User: Here are a target, the (S)-ureidoglycine aminohydrolase cupin domain-containing protein, and a 74-residue minibinder.

Target: MTAASDLDAQTPGTGAATATEPGAGSASESRSAAGSAPASFAVNIPGIADDELEAEPLDPSQIVSGEPVVTGKVLWESPDGRQIRGIWQITPGVVTDTEANELFVVVSGRATIEVEGGPVLEVGPGDACVLREGDRTQWTVHETLRKAYHISL

Starting design: LPPIDEEVLEIIKRIIRAVFGEGIPEDDAEEYGRRVFYRIDRVLAAGGRRLTADGVSGRVITILIKRLKRLLEQ

In silico complex, binder last:
């Protein structure tokens, strides 16, 4: 059933979603299928486990060992640029990072995350992990790891 | 404008070279690096923070550099 009628992303007290239009079922090229409603509604992004990702290379100084390949895709950014939601993937290797405030869920793969002055985390499929801004980490990626994430700045 | 943290700028420029290619002219890497620096710093300043060498994620820097590259290709 197509939800009718409303409205503006900027007017939170009003509006219901209008149609979930043709092409809403695929992430690849169908997001260009404009329906009768603007893109102010909730959206389903299916198939992220297999979604095609773009290169997101690290600063070379972040690579401790191996030849990890980092890819990703930004799914959404807030209008003020303070929030980012996306998909990120890294192949086996050892890297460092300084983290942002982040929640991520592991879609696939396995890694050990050592937090400087803090815990050692073992993460795998179905795990959720909370990282705090400024955490200094070392990731040992055992199996190519893909995660869905939300970063707040 | 706040002064640029030169250590942060060098981090940004290394990622610019990784995204644009090592052959990018130094003047371009410098210009693009400053643009990315101020964009991140402005976002942080809205929350009362400054961009420092130990502050922001390299992933955030890379995301913004990729966005800049797309804008330049339009």

How does the binder sit on the target?

Model: Every structure and binding outcome here is computed, not measured. The binder's helix 3 makes most of the contacts. Its Arg59, Val60 and Ile63 rest on the target's Trp88, Leu153, Val74 and Ile84, while its Lys66, Arg67 and Arg70 form salt bridges with target glutamates. Helix 1 lies against the target loop carrying Pro57 and Asp59, and helix 2 and the following loop reach target Arg82 and Glu133. Each trial is compared with the baseline, the best design so far, beginning with this one.

User: What is your verdict on I63N: a help, a hindrance, or neither for binding?

Model: Neither, really, in the prediction. Ile63 in helix 3 touches target Val74 and Ile84, and asparagine keeps only Val74. Binder Gly58 loses its backbone hydrogen bond to target Asp97, while binder Arg59 gains contact with target Tyr149, perhaps compensating. The baseline stays.

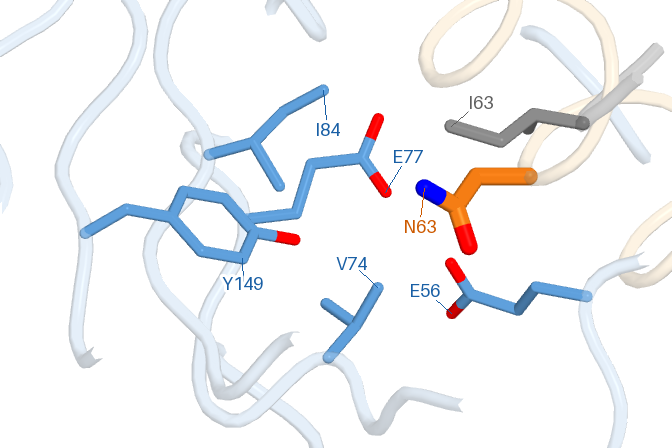
I63N near target Val74 and Ile84, with the old side chain gray, the new one orange and target residues blue. Here and below, any dashes link polar atoms that lie close in one sampled model; the discussion ignores those that don't recur across predictions.

User: Is R14Y with A46K likely to make the binder stickier?

Model: No, it is predicted to be less sticky. In helix 1, tyrosine lies against target Asp59 and Pro60 but gives up Arg14's salt bridge to Asp59. Binder position 46 only grazes target Arg82 either way. The lost charge pair is a plausible cause, though neither mutation is tested alone.

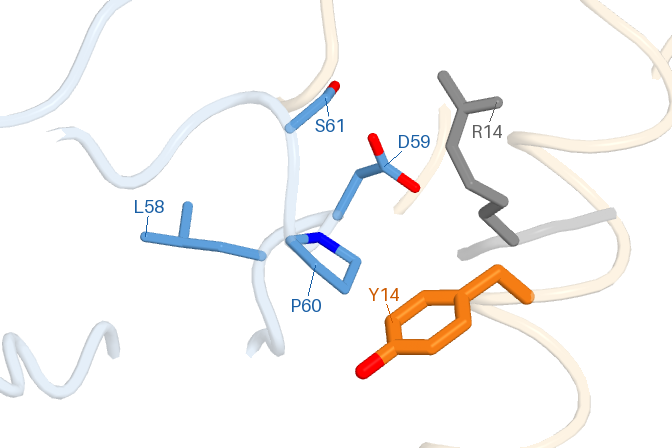
R14Y beside target Asp59 and Pro60.

User: What is the expected affinity change for I15V with V60A?

Model: A predicted decrease. Binder position 15 in helix 1 still meets target Asp59, and position 60 in helix 3 still meets target Leu153. Both side chains shrink and may fit less snugly, but the contacts themselves do not explain the drop.

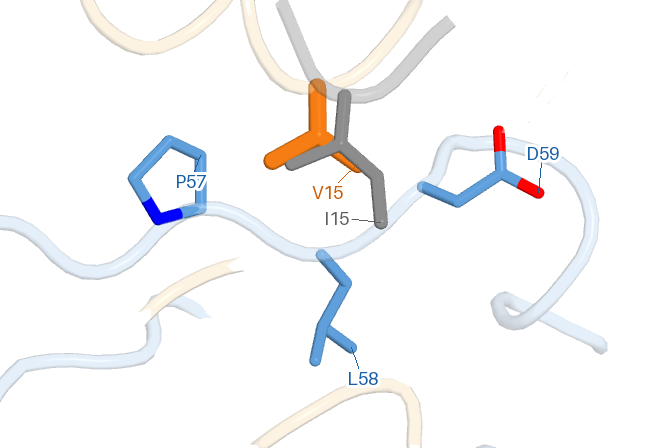
I15V beside target Pro57, Leu58 and Asp59.

User: Do R14M and D54F together help or hinder binding?

Model: They are a large predicted hindrance. Methionine loses the salt bridge to target Asp59, and binder loop position 54 stays only loosely in touch with target Thr98 and Arg136. Binder Ile15 also leaves Asp59, and binder Gly58 and Thr62 lose hydrogen bonds to target Asp97 and Pro57, suggesting a wider loosening.

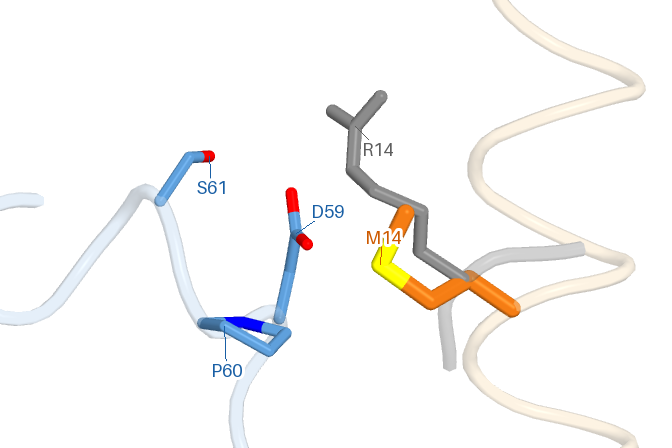
R14M beside target Asp59, Pro60 and Ser61.

User: Would G47W with R67Y make the binder stickier?

Model: No, far less sticky, by prediction. In the baseline, Gly47 in helix 2 skims target Arg82, and Arg67 in helix 3 pairs with target Glu77. Tyrosine cannot supply that charge, but the variant cannot be placed reliably on the target, so its contacts are unknown.

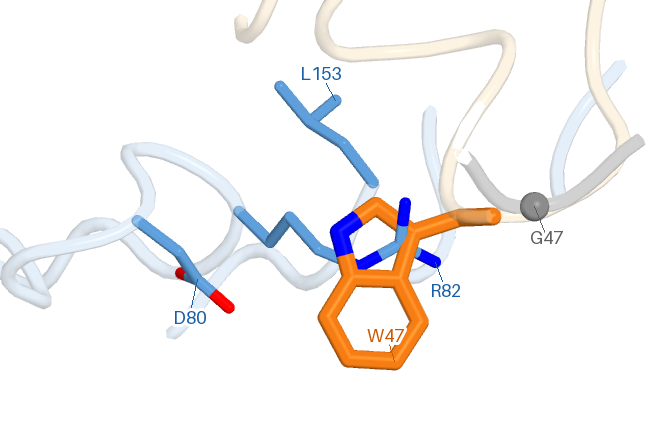
G47W near target Asp80, Arg82 and Leu153, with the variant laid onto the baseline's pose.

User: What affinity change is expected from G47W alone?

Model: A decrease is expected. Tryptophan presses against target Arg82, and binder Val43 loses its backbone hydrogen bond to that residue, so the bulk may disturb a close fit. The drop is smaller than with R67Y included, suggesting that R67Y adds harm in that pairing.

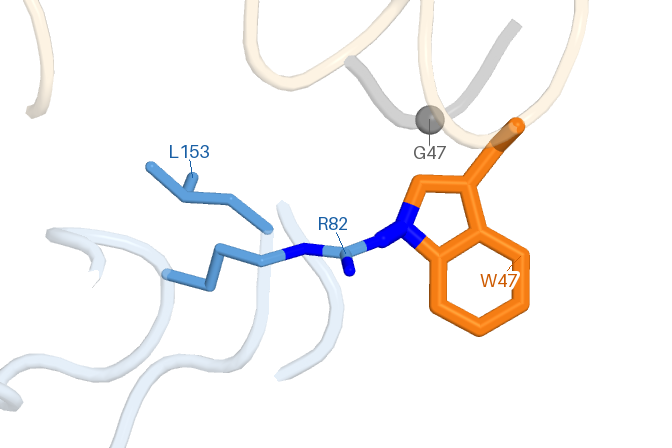
G47W beside target Arg82 and Leu153.

User: What is your verdict on V56S with R59I?

Model: A predicted hindrance. In helix 3, isoleucine keeps Arg59's contact with target Trp88 but loses the salt bridge to Glu102, along with a possible repulsion from Lys147. Binder Ser56 remains at the fringe, and binder Val43 loses its hydrogen bond to target Arg82. A purely nonpolar residue may suit the charged surroundings of position 59 poorly, though the serine could contribute.

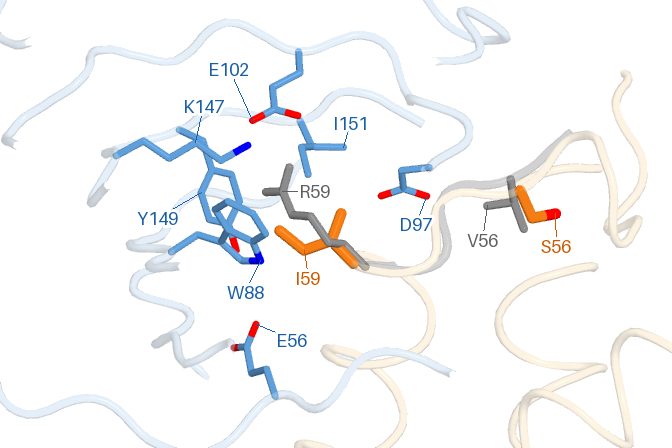
R59I and V56S with target Trp88, Asp97, Glu102 and Lys147.

User: Is V60Y with R67N likely to be stickier?

Model: No, predicted binding is about unchanged. In helix 3, Tyr60 keeps valine's contact with target Leu153, adds Ile84 and hydrogen bonds to the backbone of Gly81. Binder Asn67 gives up the salt bridge to target Glu77. Gain and loss may cancel, and neither mutation is kept.

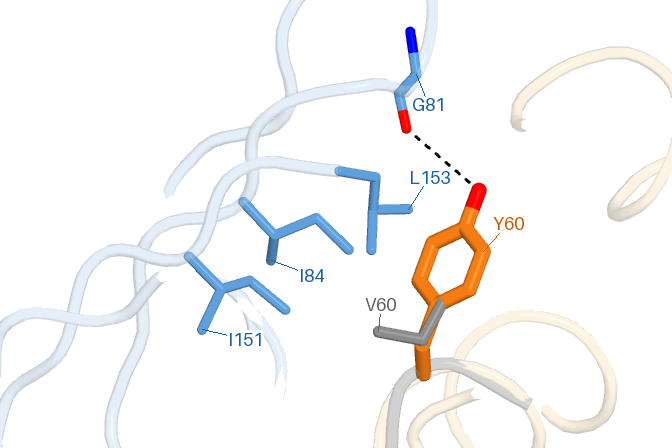
V60Y among target Gly81, Ile84, Ile151 and Leu153.

User: How is affinity expected to change with V19Y and T62E?

Model: A large decrease is predicted. Binder Thr62 rests on target Glu56 and hydrogen bonds to the backbone of Pro57. Glutamate reaches target Leu58 but loses that bond and puts a negative charge beside Glu56. In helix 1, Tyr19 keeps target Pro57 and also touches Glu56. Repulsion and crowding at this acidic loop could both matter.

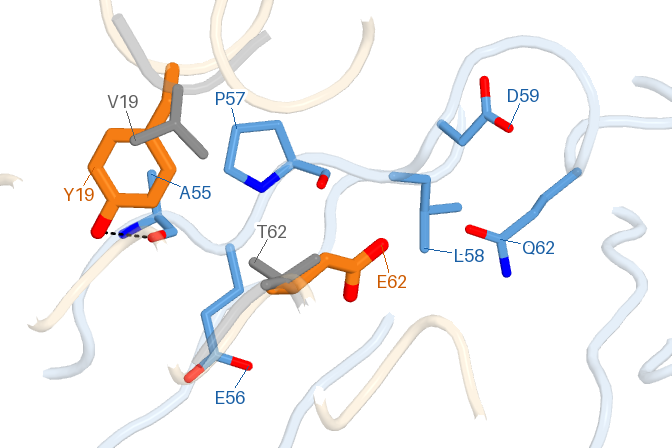
T62E and V19Y along target Glu56, Pro57 and Leu58.

User: Is G47L with R67P a help, a hindrance, or neither?

Model: A hindrance, as modelled. Leucine, like tryptophan, leans on target Arg82 while binder Val43 loses its hydrogen bond there. Proline removes the salt bridge to target Glu77 and may distort helix 3. The binder shifts, gaining hydrogen bonds to target Asp97 and Thr98 but losing Ile63's contact with target Val74.

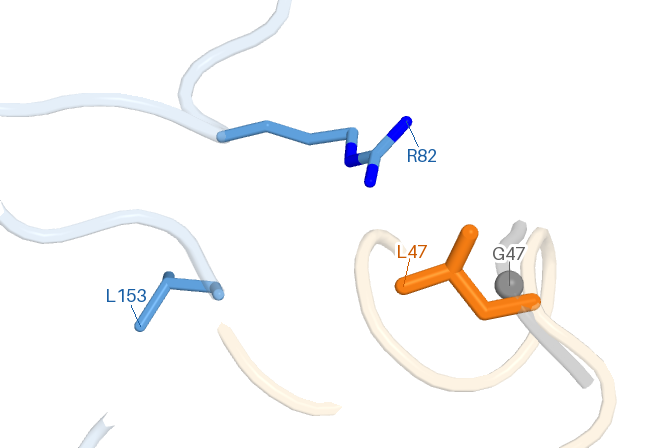
G47L beside target Arg82 and Leu153.

User: Is I11Q likely to make the binder stickier?

Model: Yes, it is predicted to be stickier, and it becomes the new baseline. Position 11 in helix 1 only brushes target Asp59 with either side chain, so the contacts do not explain the gain. A polar amide may simply be more comfortable than isoleucine near that acidic residue.

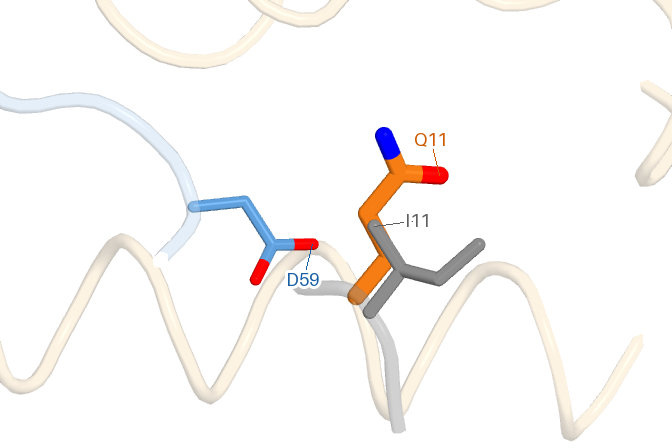
I11Q near target Asp59.

User: What affinity change is expected from adding V36F and R49A?

Model: None to speak of is predicted, so neither is kept. Binder loop residue Arg49 bridges to target Glu133 and hydrogen bonds to the backbone of Leu153, but sits near the positive Arg82. Alanine removes attraction and repulsion alike. In helix 2, Phe36 loses valine's faint contact with target Leu7. The binder shifts and gains hydrogen bonds to target Asp97 and Thr98, which may offset the losses.

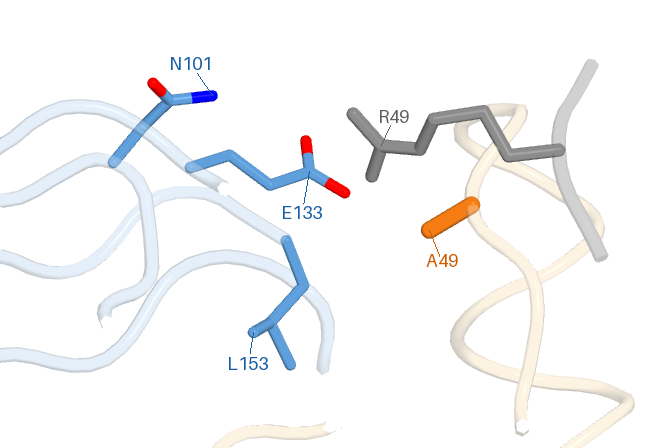
R49A near target Glu133 and Leu153.

User: How do you judge R35V with I63V: help or hindrance?

Model: Neither, by prediction, and the baseline stands. In helix 2, Val35 loses arginine's marginal contacts with target Asp6 and Leu7. Binder Val63 keeps target Val74 but not Ile84, as asparagine does, so reaching Ile84 from here appears dispensable.

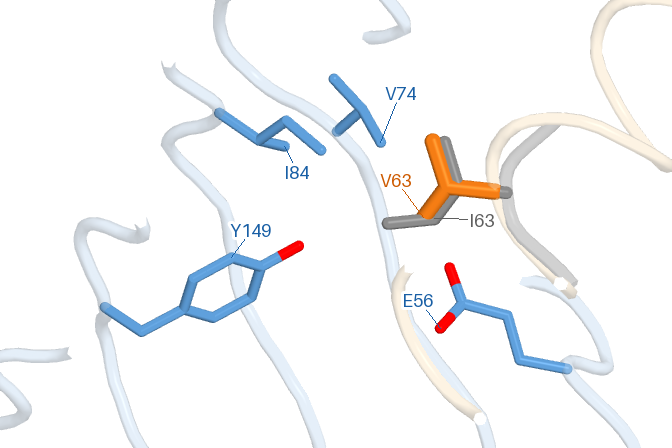
I63V near target Val74 and Ile84.

User: Are R39H and T62V likely to make it stickier?

Model: No, computed binding is about the same, so the baseline is unchanged. In helix 2, His39 stays against target Leu7 and replaces arginine's salt bridge to Asp8 with a hydrogen bond. Binder Val62 still touches target Glu56 but lacks the hydroxyl to bond to Pro57's backbone. Together, these changes seem tolerable.

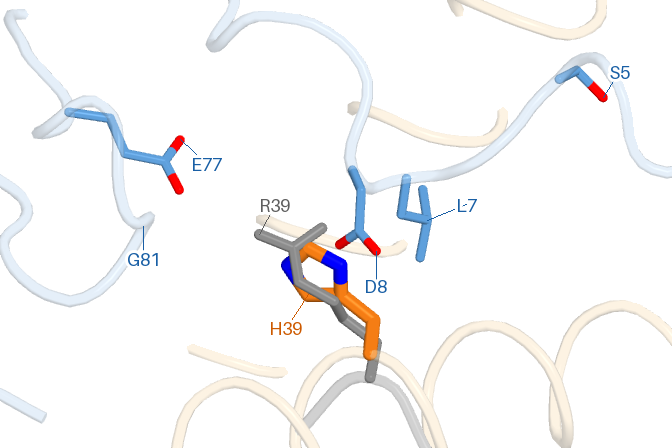
R39H near target Leu7, Asp8 and Glu77.

User: What is the expected affinity change for G55N with R59Q?

Model: A predicted increase, and both join I11Q in the baseline. Where binder Gly55 hardly reaches target Thr98, asparagine rests against target Glu133 and hydrogen bonds to it. Binder Gln59 keeps target Trp88 and loses the Glu102 salt bridge, but hydrogen bonds to Lys147 where arginine brings a like charge. Binder Val60 also gains target Ile151. Either new hydrogen bond could help, and this trial cannot separate them.

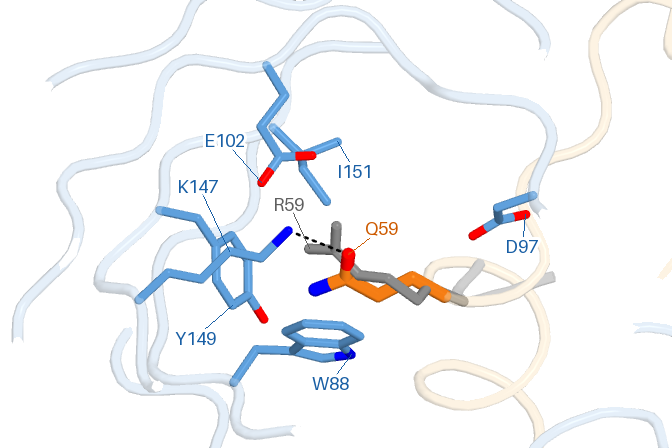
R59Q among target Trp88, Glu102 and Lys147.

User: Does L71A help binding, hinder it, or neither?

Model: Neither, in the prediction. Leu71, near the end of helix 3, only grazes target Leu7, and alanine makes no lasting contact. There seems little to lose here, and the baseline keeps leucine.

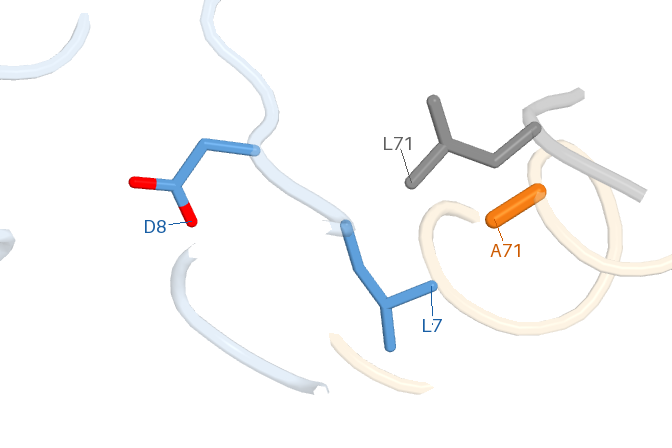
L71A near target Leu7 and Asp8.

User: Would K66W make the binder stickier?

Model: No, it is modelled as less sticky. Lys66 in helix 3 forms salt bridges with target Glu54 and Glu56 and hydrogen bonds to the backbone of Ala55. Tryptophan engages only Glu54, through packing and a hydrogen bond. A neutral ring probably cannot replace a positive charge between these acids, and lysine stays.

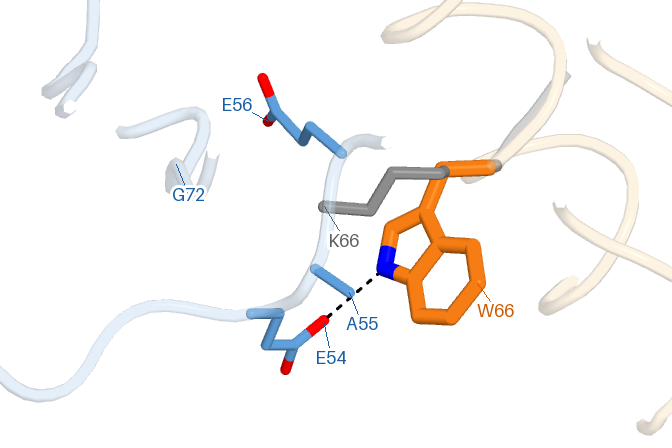
K66W beside target Glu54, Ala55 and Glu56.

User: What affinity change is expected for V56A with T62V?

Model: An increase is predicted, and both are kept. Binder loop position 56 remains barely in reach of target Asp97 and Thr98. Binder Val62 keeps target Glu56 and loses the hydrogen bond to Pro57. Elsewhere, binder Gln59 gains target Ile151, while binder Arg49 stops packing against target Glu133. These contacts do not clearly explain the gain. T62V is neutral alongside R39H on an earlier baseline, so neither mutation can take sole credit.

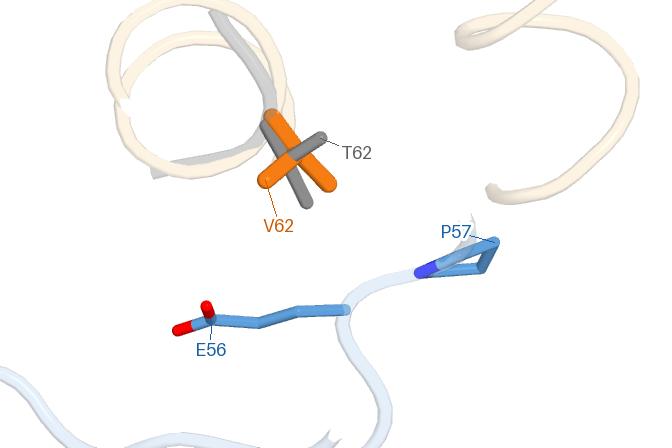
T62V beside target Glu56 and Pro57.

User: Which design is best overall?

Model: The one carrying I11Q, G55N, V56A, R59Q and T62V. It is predicted to bind far better than the start, and its interface is modelled with confidence.

Final design: LPPIDEEVLEQIKRIIRAVFGEGIPEDDAEEYGRRVFYRIDRVLAAGGRRLTADNASGQVIVILIKRLKRLLEQ

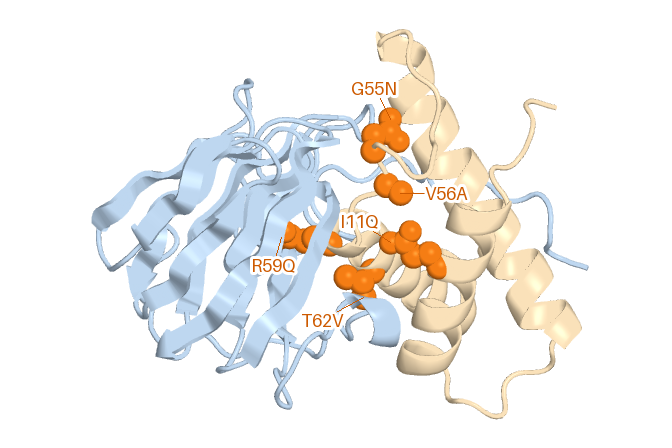
The whole final complex, with the target pale blue, the binder pale orange and side chains that differ from the start as orange spheres.

User: What does this target want from a binder?

Model: The predictions favor positive side chains facing the target's acidic loop, with binder Lys66 between target Glu54 and Glu56 and, on evidence from paired mutations, binder Arg14 at target Asp59. Nonpolar contacts accompany them: binder Ala18 and Val19 on target Pro57, binder Val60 on target Ile151 and Leu153, and the more tolerant binder position 63 on target Val74.

They also favor neutral amides: glutamine at binder position 11, and the pair Asn55 and Gln59, which hydrogen bond to target Glu133 and Lys147. Alanine at binder position 56 with valine at 62 is likewise favored as a pair.

They disfavor bulk at binder Gly47, beside target Arg82, and tryptophan in place of binder Lys66. Binder variants with glutamate at 62, isoleucine at 59, tyrosine or proline at 67, or smaller side chains at both 15 and 60 also fare worse, though each of those warnings rests on mutations made together.